# Stepwise mutation of an antibody Fv against a DUF4258 protein

The target is a DUF4258 domain-containing protein from a Syntrophomonadaceae bacterium.

Target sequence: MDIVVSQHAIKRYRKRTFSFDQSDQEVEALLANVVQKGQILSRRPGDVWELKYRDSYVVVDIDIDSDKVTVITFLGDQVYRRWAKKKEIMPRYVPRKVAR

Starting Fv, numbered sequentially along each chain: VH: EVKLVESGGGLVKPGGSLKLSCAASGFDIKNRYMSWVRQTADKRLEWVASIEPDGNIYYSGSVKGRFTISRDIARNILYLQMSSLRSEDTAMYYCARMSEFFKAFSYWGQGTLVTVSA VL: DVVVTQTPLSLPVSLGDQASISCRSSQSLLDSDGLNSLEWYLQKPGQSPKLLIYKASNRKSGVPDRFSGSGSGTDFTLKISRVEAEDLGVYYCFQALGDVFTFGGGTKLEIK

In silico complex, binder last:
Amino acid sequence: MDIVVSQHAIKRYRKRTFSFDQSDQEVEALLANVVQKGQILSRRPGDVWELKYRDSYVVVDIDIDSDKVTVITFLGDQVYRRWAKKKEIMPRYVPRKVAR
Amino acid sequence: EVKLVESGGGLVKPGGSLKLSCAASGFDIKNRYMSWVRQTADKRLEWVASIEPDGNIYYSGSVKGRFTISRDIARNILYLQMSSLRSEDTAMYYCARMSEFFKAFSYWGQGTLVTVSA
Amino acid sequence: DVVVTQTPLSLPVSLGDQASISCRSSQSLLDSDGLNSLEWYLQKPGQSPKLLIYKASNRKSGVPDRFSGSGSGTDFTLKISRVEAEDLGVYYCFQALGDVFTFGGGTKLEIK
């Protein structure tokens, strides 16, 4: 299977984990690992799926015909998602004291 | 654009050997879960063997120890080496590509006929 | 090995009828993701099998919405709401839980 990580997902990962010293390739590998080792949490309309691996949550598009998975966005880690759920808002910032 | 073309089928006696080929085009087999599936005259389908992108290999119990799946990545060809052939191995042999995430055969070739007869 | 059993073996219908095909598994096909590892294939006369439904209920792209898959665990059903001439052929269920895969015996959908 081919795994493609979008620029949007890389940007979201950095914003929501405060990870500034990782290369694009390192972030791509981390997000690709969620596809390879993660579990499905839910299905969204349009063949879009939510996946989780450890503390990483992503939204992917899965094309069965091409056997291609595109990581569309990074939803955050568990700390960020609990904060976002508590606020009942779409996440707009990452705690500045969390470094990865 | 995805095509799978099997070849190498024919008539062979019990105990004989035969090597099937599947020429793949429109994708690289290196990154794909590839399989052989056979269909007997009564229309039953039976999974035979698979090879994963990472090189892990699986066989059905009916062929394990007699058949060997392999691939030539540079030529983009999947192989099935069949040995110690039996009459019950008579079937149409399909090359198929499996979706790795969903474990479903999304592409099939046209098949090659193997007949094992005295 | 996991055994999947299809009924009926032959299903004669008139065009426009609803058709229903059953597939039963010797053990649960629910995987660790909460999805059922059960697919449906159609083989039209003179053709190779083609994927219709994956993970019990997901239609492959280009499959008409008159096809629907349902069920969970051990009992699964494929329904065709209004049979058309192009739907004729042999239908197979298929399980892919674990490392050994098995097909059902097939159901021939044919005109009365």

Nothing here was measured, and all structures and binding effects are computational predictions.

## Step 1: Light-chain D33L

Think of light-chain D33L as a large predicted upgrade to binding. The original aspartate, in CDR-L1, lay against target Q39 and I40 and hydrogen-bonded to the I40 backbone. With leucine there, the link to I40 ran from backbone to backbone, and light-chain N58 gained contact with target W49.

Burying a carboxylate beside a hydrophobic residue such as I40 means stripping away its water, so removing the charge may have helped. This variant became the working design.

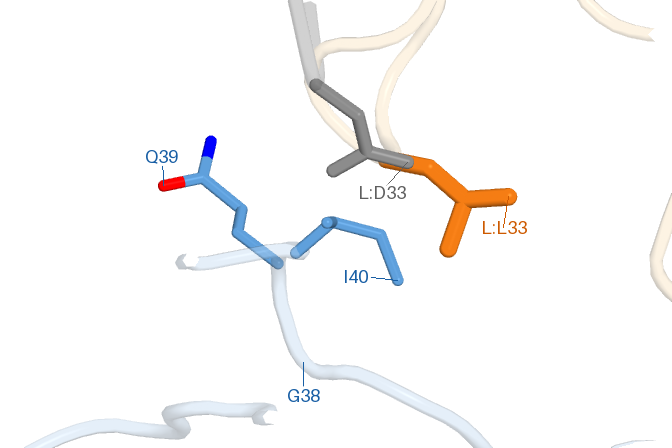
Light-chain D33L beside target G38, Q39 and I40, with the old side chain in gray, the new one in orange and target residues in blue. Here and below, any dashes link polar atoms that lie close in one sampled model; the text goes by what most predictions agree on, which may be fewer bonds.

## Step 2: Light-chain Y54Q

The light-chain Y54Q variant was predicted to be far less able to bind the target. The framework tyrosine had rested against target I64. The glutamine variant could not be placed reliably on the target, so its contacts were unknown. Exchanging a broad ring for a flexible polar side chain plausibly removed a surface that I64 needed. The working design kept Y54.

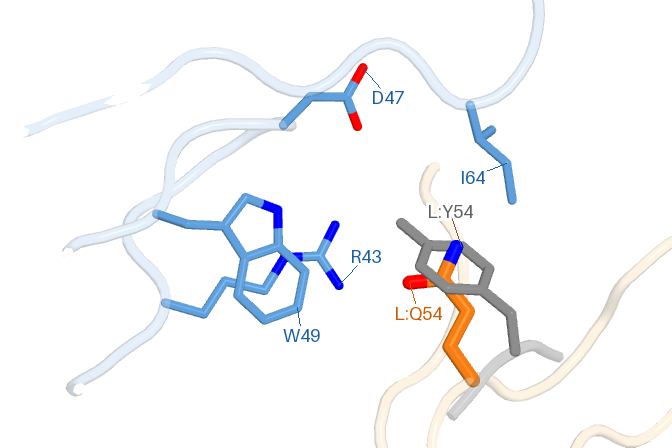
Light-chain Y54Q, overlaid on the earlier design's pose, near target R43, D47, W49 and I64.

## Step 3: Heavy-chain Y107H

As a result of heavy-chain Y107H, predicted affinity was neither appreciably gained nor lost. Tyrosine and histidine at this CDR-H3 position both lay against target D65, suggesting that a smaller ring could do much the same job. The mutation was not carried forward.

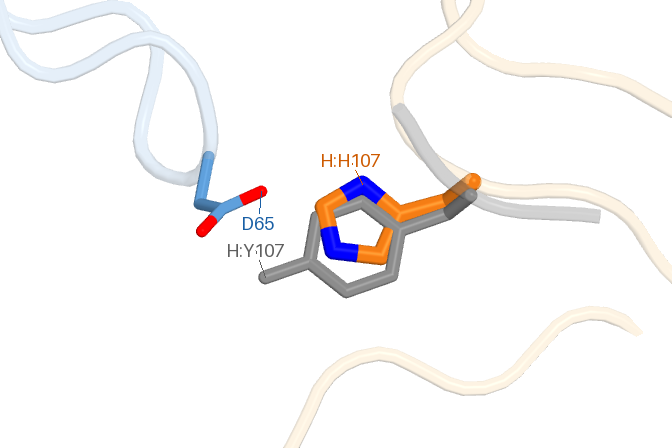
Heavy-chain Y107H next to target D65.

## Step 4: Light-chain L33S

The next mutation was light-chain L33S, and the computed outcome for binding was a decline. Serine still touched target I40, but the backbone-to-backbone hydrogen bond was gone. Any residue can offer backbone atoms, so leucine probably helped by holding the loop in a suitable position. Being uncharged was evidently not sufficient, and L33 stayed.

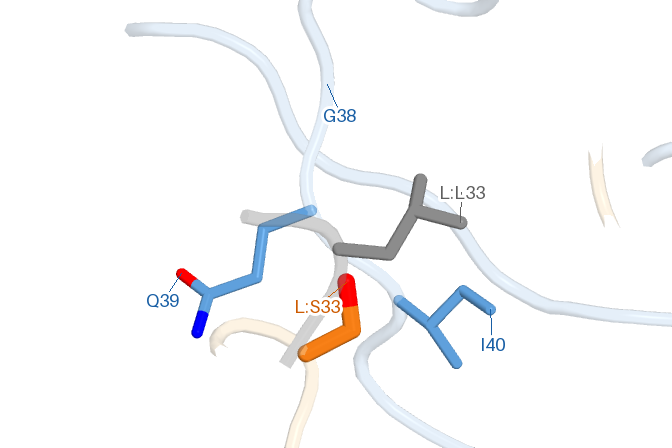
Light-chain L33S alongside target G38, Q39 and I40.

## Step 5: Light-chain N58S

The light-chain N58S variant's modelled grip on the target was much looser than before. Asparagine, in CDR-L2, had hydrogen-bonded to target R43 while nestling against both R43 and W49. Serine kept a hydrogen bond to R43 but lost the packing, and light-chain L33 lost its backbone bond to target I40.

The longer amide side chain seemed to matter for the space it filled as well as for its polarity. The working design retained N58.

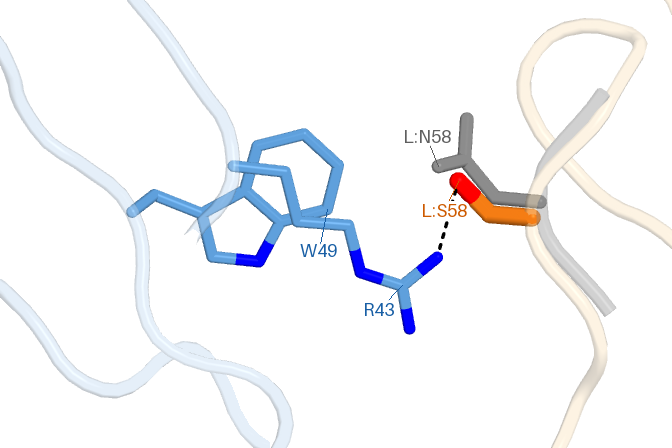
Light-chain N58S with target R43 and W49.

## Step 6: Light-chain L35F

Light-chain L35F amounted to a large downgrade in predicted binding. Leucine in CDR-L1 had sat against target I40 and W49, and phenylalanine reached the same residues, so the contacts did not explain the drop. A larger, stiffer side chain may simply have fitted the space poorly. The mutation was discarded.

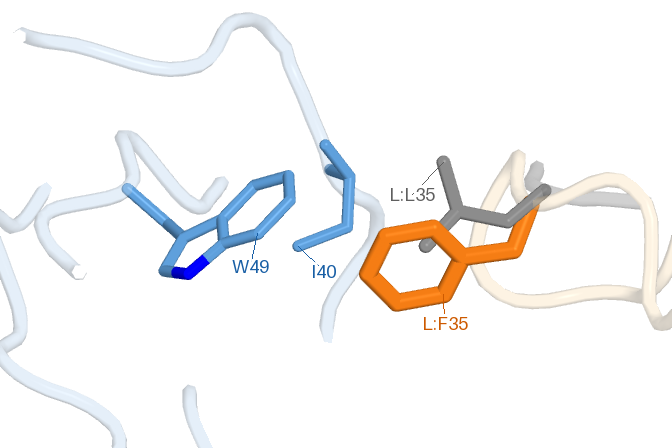
Light-chain L35F near target I40 and W49.

## Step 7: Heavy-chain F101L and light-chain L35H

The variant combining heavy-chain F101L and light-chain L35H was expected to be less able to bind. Heavy-chain F101, in CDR-H3, had touched target M1, I40, L51 and I62, and leucine fell short of L51. Light-chain H35 kept target I40 but traded W49 for L41, including a hydrogen bond to the L41 backbone.

Nearby, heavy-chain F102 gained target I40, and light-chain L33 gained target Q39 and L41. However, L33 lost its backbone bond to I40, and light-chain N58 no longer lay against target R43. The new contacts apparently did not repay these losses, though this step could not assign the cost to either mutation. Neither was kept.

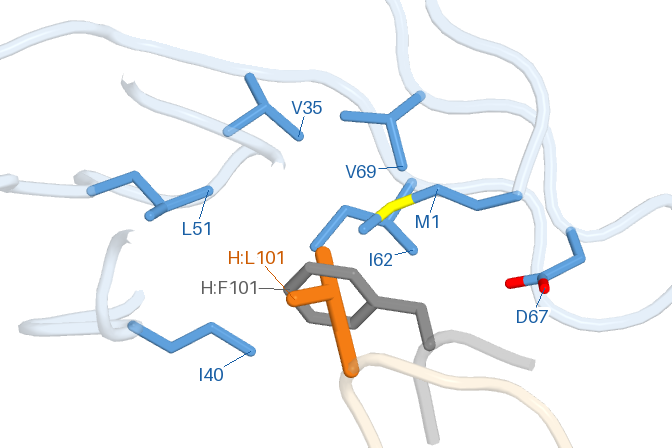
Heavy-chain F101L amid target M1, V35, I40, L51, I62, D67 and V69.

## Step 8: Heavy-chain F101M and light-chain L33W

With heavy-chain F101M and light-chain L33W together, a great deal of predicted affinity was lost. Methionine kept target M1 and I62 but gave up I40 and L51. Tryptophan leaned on target I40 without the backbone bond that leucine had made.

Both new side chains were hydrophobic, which suggested that shape mattered too, although their separate effects were unknown. The working design was unchanged.

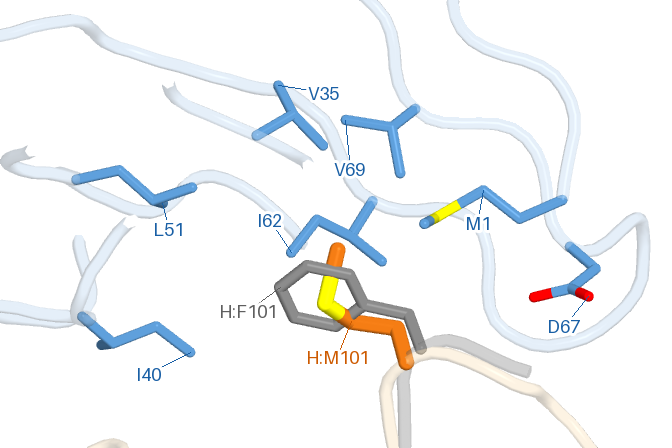
Heavy-chain F101M among target M1, V35, I40, L51, I62, D67 and V69.

## Step 9: Heavy-chain R32K and Y107S

Heavy-chain R32K and Y107S were introduced together, and the computed outcome was a steep decline in binding. In CDR-H1, lysine preserved arginine's salt bridge to target D2, its hydrogen bond to the S66 backbone and its contact with D67, and it added a bond to the D67 backbone. Serine only grazed target D65, where tyrosine had rested. Heavy-chain S106 moved against target I64, while light-chain L33 exchanged its backbone bond to target I40 for simple contact.

Losing the ring beside D65 was one possible cause, consistent with histidine being tolerated in step 3. Neither mutation was tested alone, however, and both were dropped.

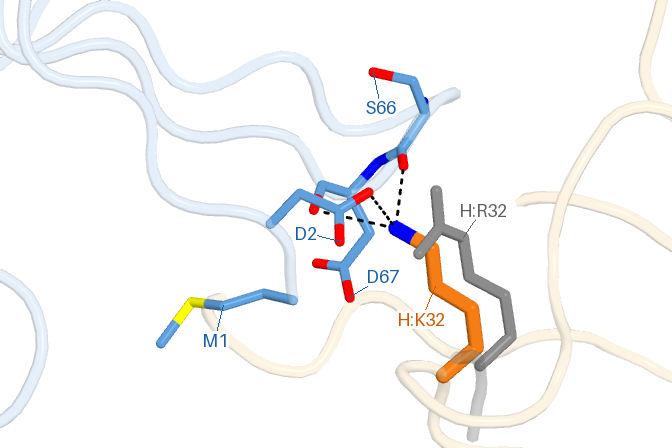
Heavy-chain R32K facing target M1, D2, S66 and D67.

## Step 10: Heavy-chain S99A and S106P

With heavy-chain S99A and S106P, the modelled grip on the target was tighter than before. Local contacts in CDR-H3 hardly changed: alanine met target I64 as serine had, and proline remained at the fringe of I64 and D65. Elsewhere, heavy-chain F101 gained target V69 and a backbone hydrogen bond to D67, and light-chain L33 settled against target I40. Heavy-chain R32 lost its packing with target D67, as did light-chain N58 with target R43.

Alanine removes a hydroxyl beside hydrophobic I64, and proline restricts the backbone, so either might have seated the loop better. The pair entered the working design with the credit undivided.

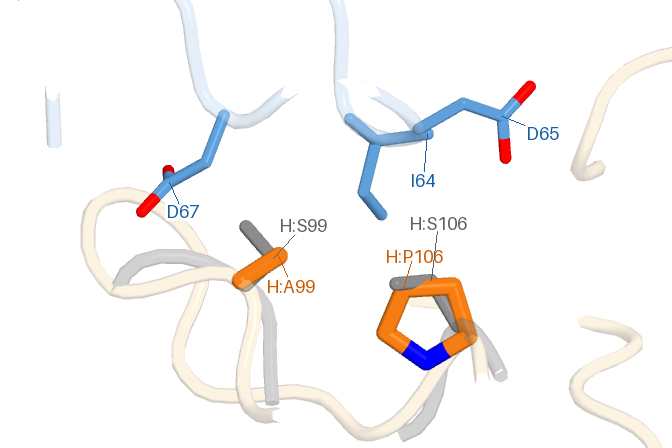
Heavy-chain S99A and S106P near target I64, D65 and D67.

## Step 11: Heavy-chain N31Q

Think of heavy-chain N31Q as an essentially neutral mutation for predicted binding. Both amides at this CDR-H1 position only brushed target M1, so the extra length probably had little to act on. The working design kept N31.

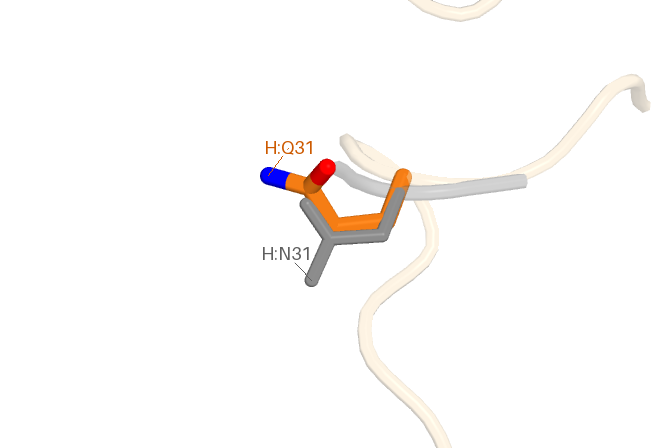
Heavy-chain N31Q, with no target residue near enough to be drawn.

## Step 12: Heavy-chain F101L

Heavy-chain F101L, this time alone, was predicted to leave the Fv less able to bind. Phenylalanine now touched target M1, V35, I40, L51, I62 and V69, with a backbone bond to D67. Leucine retained only M1 and I62. Heavy-chain R32 gained a salt bridge to target D67 and heavy-chain P106 met target I64, without making up the difference.

The ring appeared to span a hydrophobic patch that leucine could not cover, in keeping with the contacts lost in steps 7 and 8. F101 stayed.

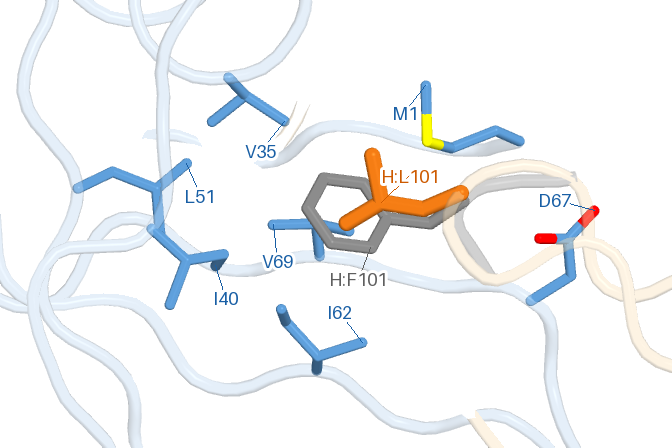
Heavy-chain F101L with target M1, V35, I40, L51, I62, D67 and V69.

## Step 13: Heavy-chain A104V

As a result of heavy-chain A104V, computed affinity rose. Alanine in CDR-H3 had scarcely reached target I64, whereas valine made proper contact, and heavy-chain P106 joined it there. Heavy-chain R32 shifted its hydrogen bond from the backbone of target S66 to that of D67 and formed a salt bridge with D67. Heavy-chain F101 lost its own backbone bond to D67.

Valine's added methyl groups probably filled a gap beside I64, and the extra salt bridge may have contributed. The working design took on V104.

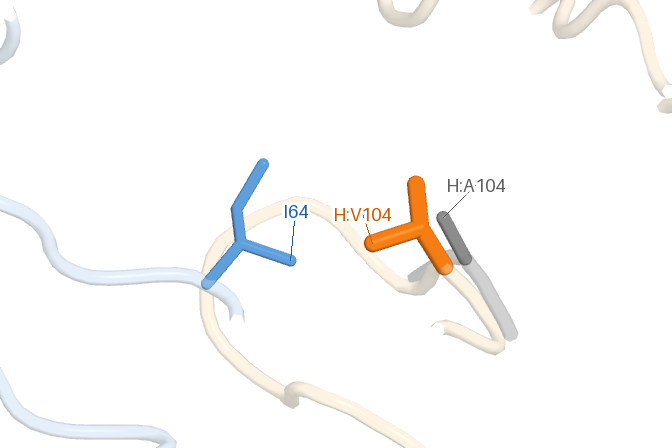
Heavy-chain A104V beside target I64.

## Step 14: Heavy-chain F102L

The mutation heavy-chain F102L brought a sharp decline in predicted binding. This CDR-H3 phenylalanine had bridged target W49, I62 and I64, and leucine lost W49. Heavy-chain F101 also lost target I40, while heavy-chain R32 gave up its salt bridge and hydrogen bond to target D67 and returned to the S66 backbone.

New contacts from heavy-chain A99 to target D67 and from light-chain L35 to target W49 did not compensate. The ring probably both engaged the tryptophan and steadied the loop, and F102 was retained.

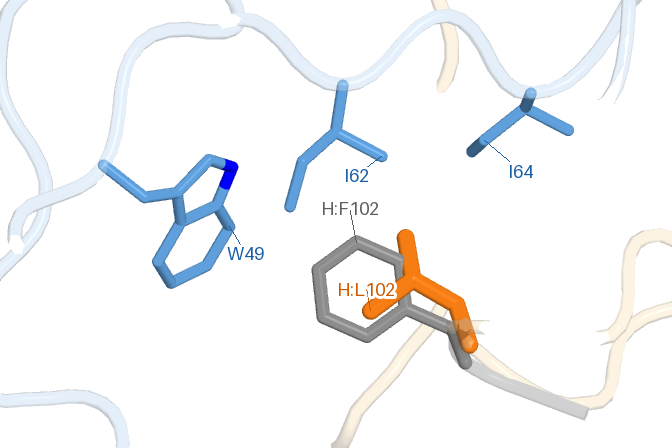
Heavy-chain F102L near target W49, I62 and I64.

## Step 15: Light-chain Y54F

The light-chain Y54F variant's modelled grip was about as tight as before. By now, tyrosine lay against target W49 and I64 and hydrogen-bonded to R43. Phenylalanine kept the hydrophobic contacts and lost the bond. Together with step 2, this suggested that the ring mattered and the hydroxyl was dispensable. The working design kept Y54.

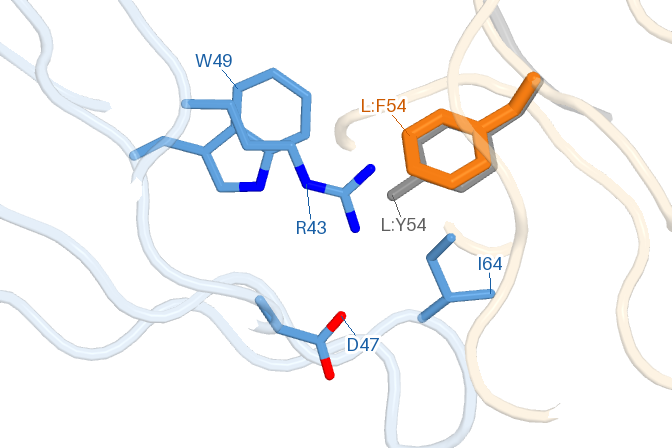
Light-chain Y54F with target R43, D47, W49 and I64.

## The resulting design

The best design was the one reached in step 13, carrying light-chain D33L and heavy-chain S99A, A104V and S106P. It was predicted to bind far better than the starting Fv, with a confidently modelled interface.

Its sequence: VH: EVKLVESGGGLVKPGGSLKLSCAASGFDIKNRYMSWVRQTADKRLEWVASIEPDGNIYYSGSVKGRFTISRDIARNILYLQMSSLRSEDTAMYYCARMAEFFKVFPYWGQGTLVTVSA VL: DVVVTQTPLSLPVSLGDQASISCRSSQSLLDSLGLNSLEWYLQKPGQSPKLLIYKASNRKSGVPDRFSGSGSGTDFTLKISRVEAEDLGVYYCFQALGDVFTFGGGTKLEIK

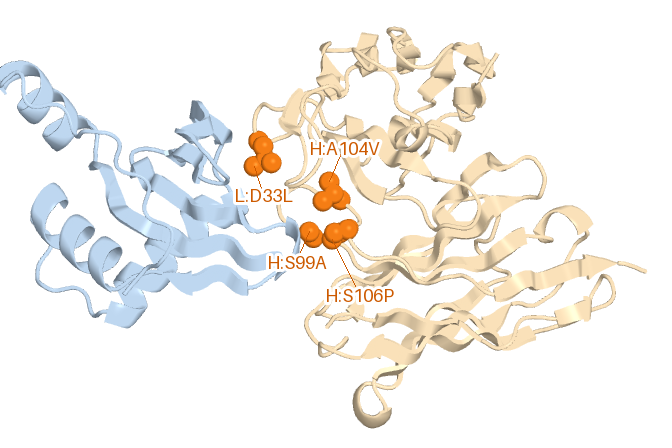
The whole final complex, with the target in pale blue, the Fv in pale orange and side chains that differ from the start as orange spheres.

## What this target wants from a binder

The predictions favored close-fitting hydrophobic coverage of the target strands bearing I40, W49, L51 and I62, and of helical I64. Phenylalanines at heavy-chain 101 and 102 carried much of this, and leucine was a poorer choice at either. Target I64 suited an aromatic ring at light-chain 54, valine at heavy-chain 104, and the heavy-chain A99 and P106 pair. Beside target I40, leucine was preferred at light-chain 33 and 35.

Around this core, light-chain N58 met target R43 and W49, and a ring at heavy-chain 107, tyrosine or histidine, lay against target D65. Heavy-chain R32 paired with target D2 and D67, and light-chain K60 with target D65, although the value of these salt bridges was never isolated.

The predictions argued against aspartate or serine at light-chain 33, phenylalanine at light-chain 35, glutamine at light-chain 54 and serine at light-chain 58. Overall, they favored keeping the central rings and filling small gaps beside them with nonpolar side chains of matching size.